The target is a globin from Bdellovibrionota.

Target sequence: MKILIAFFVLFASNIFANDLSTYKALGEEVGLTKVVDDLMVNLLKDERTKRFFEKADQKRIKEKLVEQFCMELGGPCKYTGQSMSRSHKGQDIKHSHFFALVELLQQAMDKHKIPSTAQNKLLAKLAPMHKDIINK

Starting minibinder: DDEEFDEELEEALKDPDYKKHMKELAKKMGMSFPEFLKYLRDELDFDPKQWKRMFKIRAKKSGPKETLKLMLKYLEAMAAAQ

Every structure and binding effect here comes from computation, not measurement.

The first design changes the binder's methionine 54 to phenylalanine, serine 62 to tyrosine and alanine 77 to tyrosine, and is predicted to be a far weaker binder than the start. Originally, Met54 rests on the target's Phe99 and Val102, Ser62 hydrogen-bonds to its Asn120, and Ala77 fits against its Ala127 and His130. All the replacements are larger, so crowding is plausible, but the variant has no reliable bound structure to inspect. The start remains the working design.

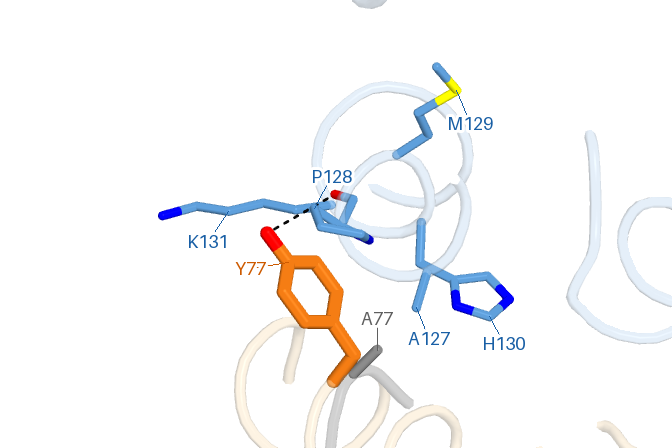
Alanine 77 to tyrosine near the target's Ala127 and His130, with the old side chain gray, the new one orange and target residues blue. The close-ups each come from a single predicted structure, whose polar contacts are dashed; the text counts only contacts that most of the models share.

With aspartate 45 to isoleucine, glutamine 50 to asparagine and arginine 53 to glutamate in place, predicted engagement is far worse than for the working design. Asp45 had touched the target's His95, Gln50 its Ser96 and Phe99, and Arg53 had formed a salt bridge with its Glu103. No convincing complex emerges, though a glutamate facing Glu103 could turn attraction into repulsion.

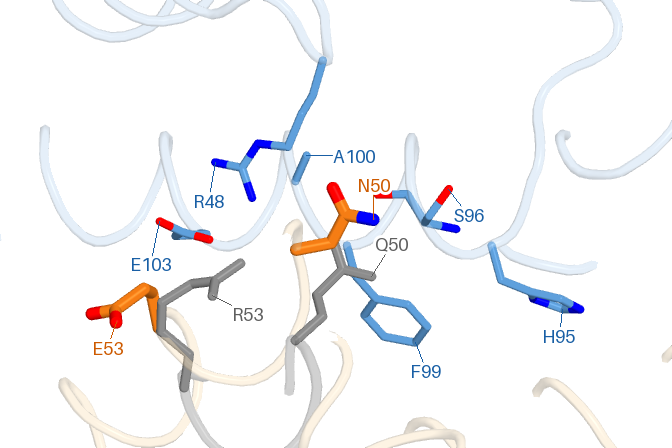
Glutamine 50 to asparagine and arginine 53 to glutamate, near the target's Arg48, Ser96, Phe99 and Glu103.

For glutamate 66 to methionine, leucine 70 to asparagine and tyrosine 74 to phenylalanine, computed binding strength is much lower. Met66, like the glutamate, only grazes the target. Phe74 loses a hydrogen bond to the backbone of the target's Leu123 but reaches its Phe98 and Val102. Asn70 gives up leucine's packing against Leu123 and hydrogen-bonds to the target's Asn120. That may be a poor trade, since burying a polar group means stripping away its water.

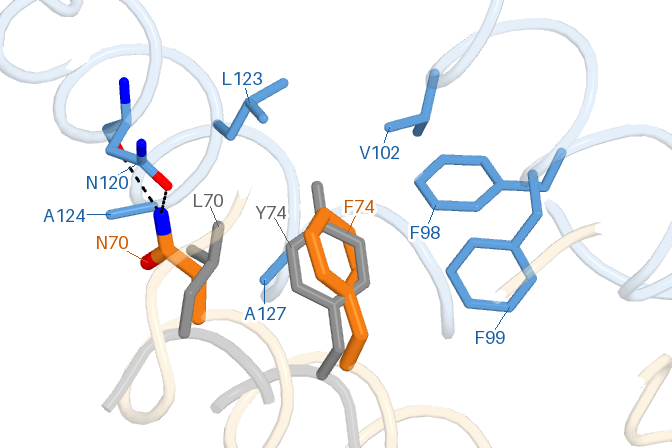
Tyrosine 74 to phenylalanine and leucine 70 to asparagine, with the target's Phe99, Asn120 and Leu123.

After aspartate 45 to threonine, isoleucine 57 to tyrosine and arginine 58 to phenylalanine, the binder is expected to hold on far more loosely. In the working design, Asp45 meets the target's His95 and Ile57 skims its Gln106, while Arg58 hydrogen-bonds to its Gln106, Gln119, Asn120 and Ser116 backbone. Phenylalanine cannot make those bonds, and neighboring rings may be too bulky here, but the variant's placement is too uncertain to tell.

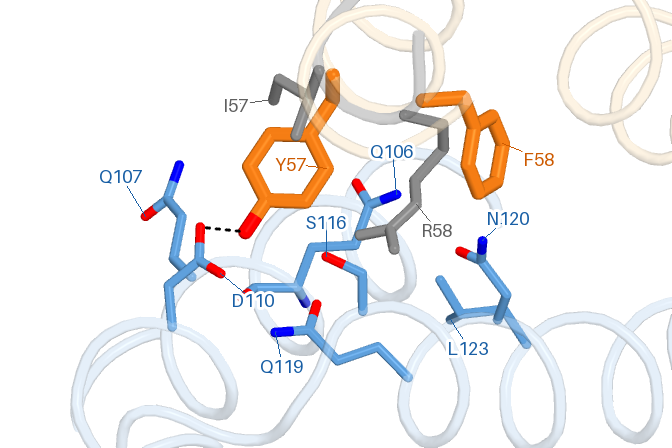
Arginine 58 to phenylalanine and isoleucine 57 to tyrosine, near the target's Gln106, Gln119 and Asn120.

Changing arginine 53 to methionine, lysine 61 to histidine and methionine 78 to serine pushes predicted binding sharply downward. The old residues supply salt bridges to the target's Glu103 and Asp110, plus Met78's packing against its His95 and Phe99. The new contacts cannot be read with confidence, but removing both positive charge and nonpolar bulk is a likely cost.

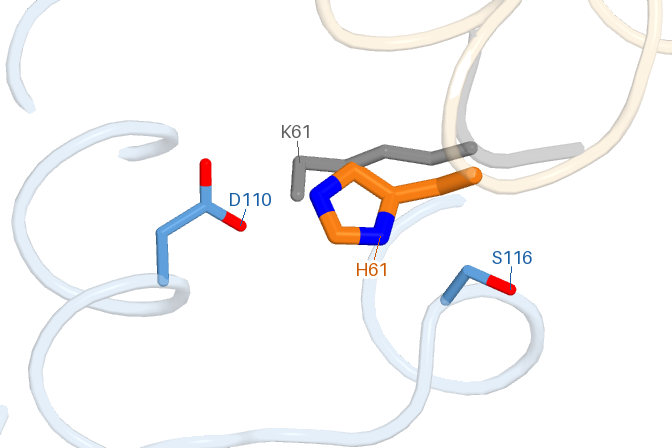
Lysine 61 to histidine, beside the target's Asp110 and Ser116.

For glutamine 50 to glutamate, lysine 61 to arginine and tyrosine 74 to leucine, modelled affinity falls steeply. There is no dependable bound arrangement, so only chemistry offers clues. Arginine keeps the charge that pairs with the target's Asp110, but Glu50 brings an acid near its Glu103. Leucine probably cannot cover the surface that Tyr74 spans across the target's Phe99, Leu123, Ala127 and His130.

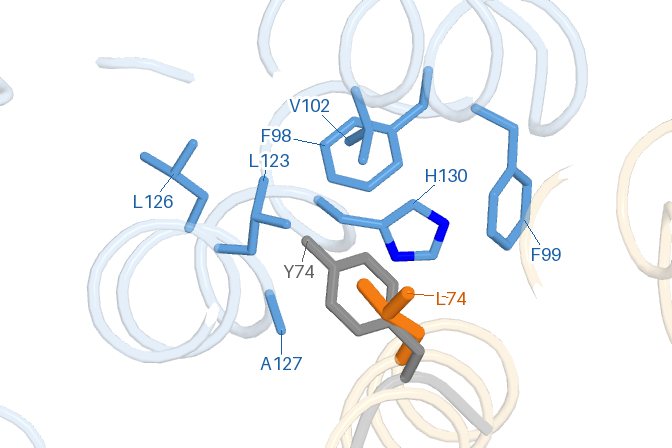
Tyrosine 74 to leucine, among the target's Phe99, Leu123, Ala127 and His130.

The alanine 77 to glycine variant, set against the working design, is predicted to be a stronger binder. Without its methyl group, this residue only brushes the target's Ala127 and His130, while the backbone of neighboring Met78 gains a hydrogen bond to His130. The binder's Lys61 loses its packing against the target's Asp110. Glycine usually costs a helix some stability, but here it may let the helix settle closer. Gly77 joins the working design.

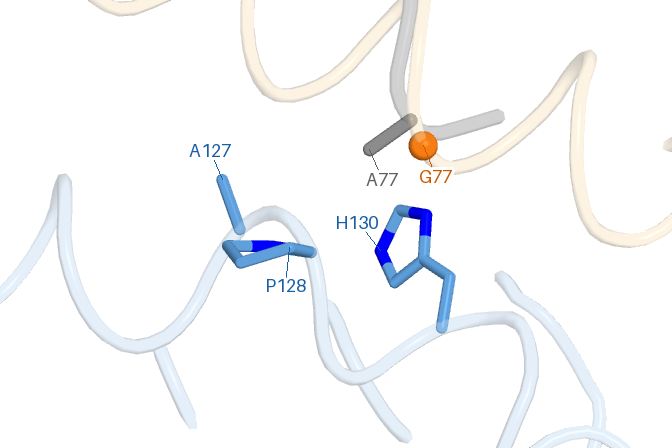
Alanine 77 to glycine, opposite the target's Ala127, Pro128 and His130.

With histidine 21 to isoleucine, methionine 54 to phenylalanine and tyrosine 74 to phenylalanine in place, the target is predicted to be engaged better. Position 21 has no lasting target contact either way. Phe54 keeps contact with the target's Val102 and adds Gln106. Phe74 drops the hydrogen bond to the target's Leu123 but adds packing against that residue and Phe98. Elsewhere, Met78's new hydrogen bond disappears and the binder's Asp45 gains one to the target's His95 backbone.

The rings seem to suit this largely nonpolar patch, although no mutation is isolated. Both appeared earlier in designs that fared badly, so a group's result need not apply to each member. All three mutations carry forward.

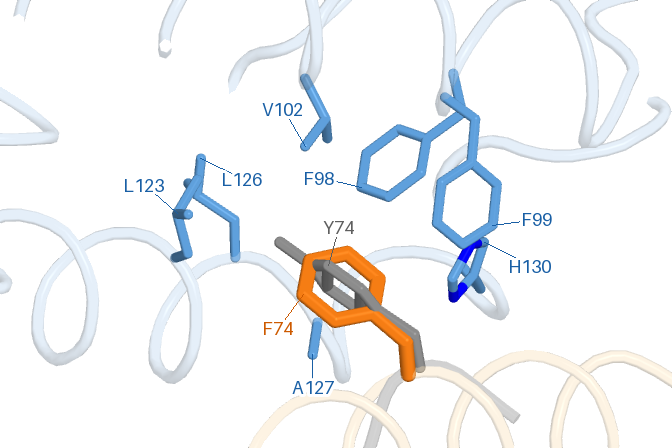
Tyrosine 74 to phenylalanine, among the target's Phe98, Phe99, Val102 and Leu123.

For glutamate 66 to alanine, phenylalanine 74 back to tyrosine and glutamine 82 to histidine, computed binding strength seems level with the working design. Tyr74 keeps the ring's contacts, adds the target's His130 and restores the bond to its Leu123 backbone. Positions 66 and 82 make little or no contact, before or after. This suggests that the ring at 74 matters more than its hydroxyl. The working design keeps Phe74.

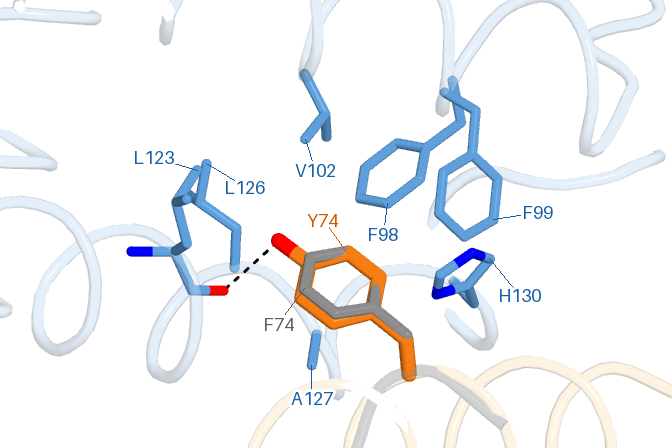
Phenylalanine 74 to tyrosine, with the target's Phe99, Leu123 and His130.

After arginine 53 to histidine, phenylalanine 54 to tyrosine and glutamine 82 to glutamate, the binder is expected to hold on more loosely. Tyr54 adds packing against the target's Phe99 and Glu103, and the previously idle position 82 hydrogen-bonds to its His95. His53, however, offers Glu103 only a hydrogen bond in place of a salt bridge. Losing that charge pair may outweigh the gains.

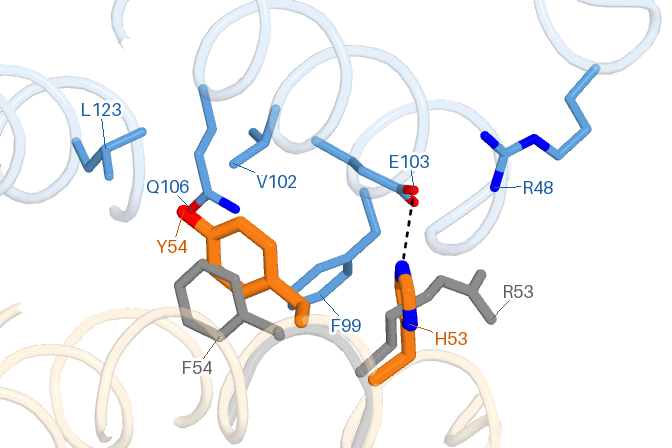
Phenylalanine 54 to tyrosine and arginine 53 to histidine, near the target's Phe99, Glu103 and Gln106.

Changing aspartate 45 to tyrosine, arginine 58 to glutamate and glutamate 66 to lysine drives predicted binding far downward. Asp45 had bonded to the target's His95 backbone, Arg58 to the polar patch around its Gln119, and Glu66 had only just reached its Asn120. Glutamate cannot donate hydrogen bonds as arginine does, but without a trustworthy complex the cause stays open.

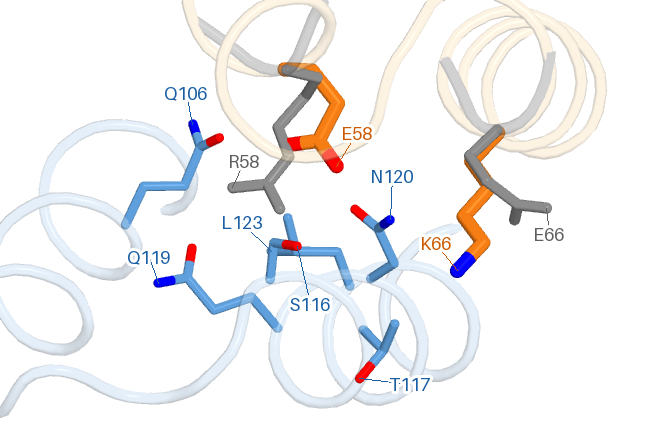
Arginine 58 to glutamate and glutamate 66 to lysine, laid onto the working design's pose near the target's Gln106, Gln119 and Asn120.

For glutamine 50 to glutamate, phenylalanine 54 to glutamine and arginine 58 to glutamine, modelled affinity falls. Glu50 loses the hydrogen bond to the target's Ser96 backbone and sits near its like-charged Glu103. Gln54 leaves the target's Val102 for Phe99 and a bond to Glu103, while Gln58 keeps only the bond to its Gln106. Repulsion and the missing aromatic ring could both contribute.

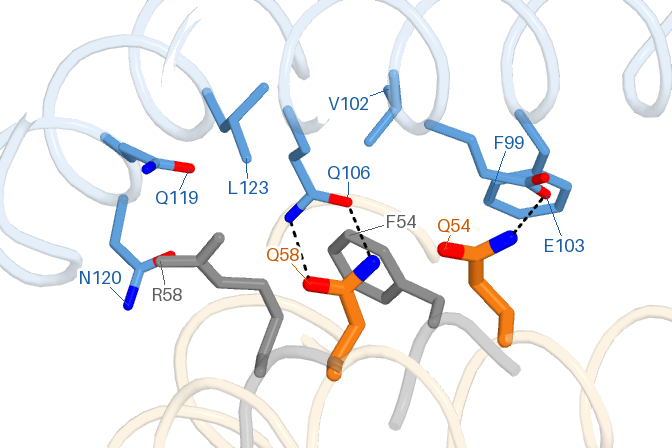
Arginine 58 to glutamine and phenylalanine 54 to glutamine, with the target's Val102, Glu103 and Gln106.

The lysine 65 to alanine variant is predicted to be roughly equivalent to the working design. Neither side chain makes steady contact with the target, which probably explains the indifference. A hydrogen bond appears between the binder's Gln82 and the target's His95 without evident benefit, and the mutation is not kept.

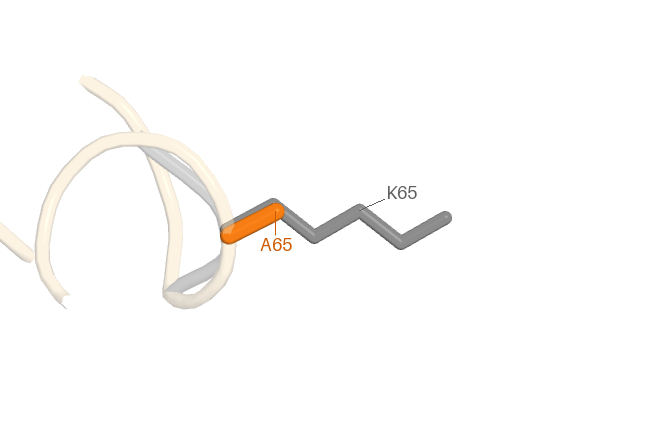
Lysine 65 to alanine, with no target residue close enough to draw.

With lysine 73 to leucine in place, the target is predicted to be engaged about as well as before. Both side chains lie against the target's Ala124, so lysine's charge seems unnecessary for that contact. The binder's Asp45 loses its bond to the target's His95 at no apparent cost. Lys73 stays.

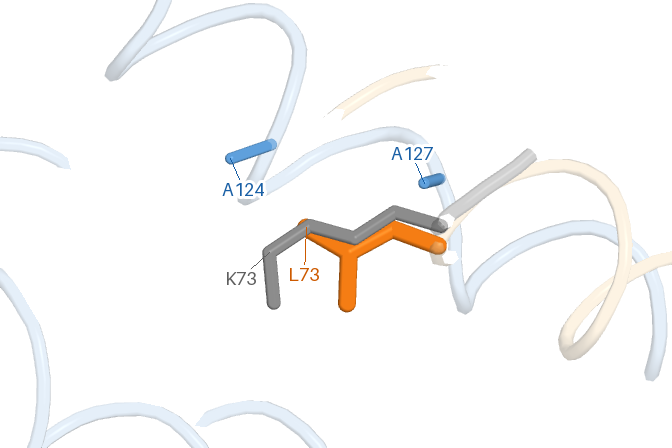
Lysine 73 to leucine, beside the target's Ala124 and Ala127.

For arginine 53 to methionine, leucine 70 to alanine and phenylalanine 74 to isoleucine, computed binding strength is far lower. This removes the charge that pairs with the target's Glu103 and shrinks the side chains covering its Phe98, Phe99, Val102, Leu123 and Ala124. The binder finds no well-defined position, consistent with a depleted hydrophobic center.

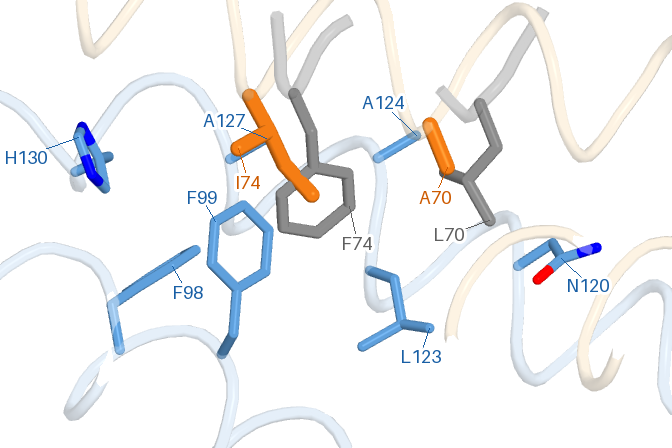
Phenylalanine 74 to isoleucine and leucine 70 to alanine, near the target's Phe98, Phe99, Leu123 and Ala124.

After lysine 73 to valine, methionine 78 to threonine and alanine 81 to asparagine, the binder is expected to grip much more loosely. Val73 shifts from the target's Ala124 to Ala127, and Asn81 from its His130 to Lys131. Thr78 still touches the target's His95 and His130 but no longer reaches Phe99. That lost reach may matter, as may the poorer helix-forming tendency of all three replacements.

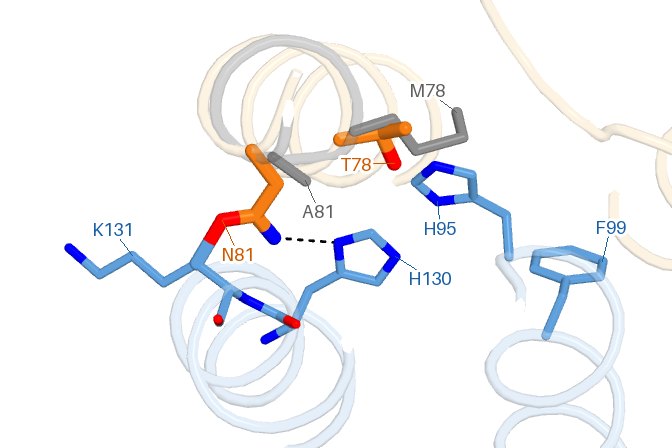
Methionine 78 to threonine and alanine 81 to asparagine, with the target's His95, Phe99, His130 and Lys131.

Changing glutamate 24 to alanine, glutamine 50 to arginine and arginine 58 to isoleucine pushes predicted binding upward. Position 24 stays out of steady contact. Arg50 loses the bond to the target's Ser96 backbone but lies along its His95 as well as Ser96 and Phe99. Ile58 gives up arginine's whole hydrogen-bond network and hardly reaches the target. Meanwhile, the binder's Phe54 moves from the target's Val102 to Phe99, Ile57 meets its Glu103, and Lys61 bonds to its Gln119.

Arg58's network is therefore dispensable in this setting, and its loss alone may not explain the earlier setbacks. The gain could come from Arg50 or from repacking along that helix, but no mutation can be credited separately. All three are kept.

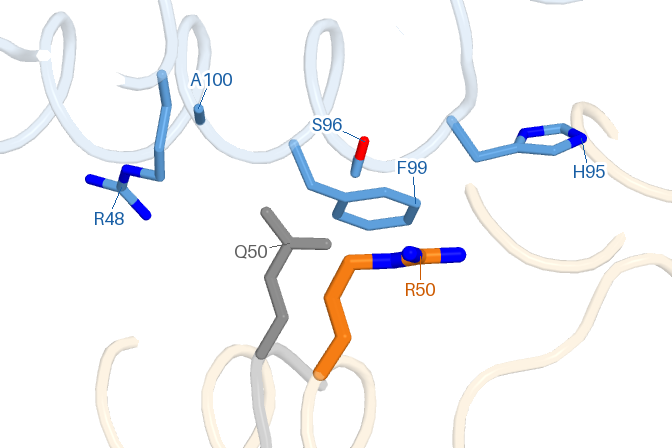
Glutamine 50 to arginine, near the target's His95, Ser96 and Phe99.

This last design is the best overall, predicted to bind far better than the start and with a confidently modelled interface. It carries Ile21, Ala24, Arg50, Phe54, Ile58, Phe74 and Gly77.

Final sequence: DDEEFDEELEEALKDPDYKKIMKALAKKMGMSFPEFLKYLRDELDFDPKRWKRFFKIIAKKSGPKETLKLMLKFLEGMAAAQ

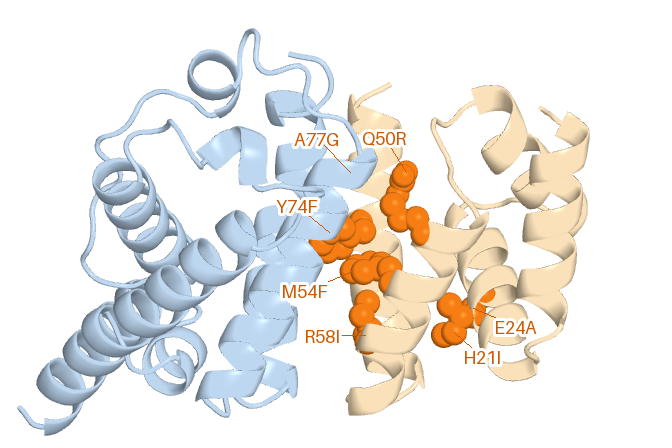
The final complex, with the target pale blue, the binder pale orange and side chains that differ from the start as orange spheres.

The predictions favor a binder that covers the target's nonpolar patch around Phe99, Val102, Leu123 and Ala127. On the binder, that means phenylalanine or tyrosine at 74, supported by phenylalanine at 54, leucine at 70 and a long methionine at 78. Glycine is favored at 77, opposite the target's Ala127 and His130, and is the only gain traced to a single mutation. Around the rim, they favor positive charges at 53 and 61 to pair with the target's Glu103 and Asp110, and arginine at 50 combined with isoleucine at 58. Alanine at 65 and leucine at 73 make little difference.

The things to avoid are less certain, since all come from grouped mutations. The predictions lean against acids at binder positions 50, 53 and 58, a bulky ring at 77, and smaller aliphatic or small polar side chains in place of the hydrophobic ones at 54, 70, 74 and 78.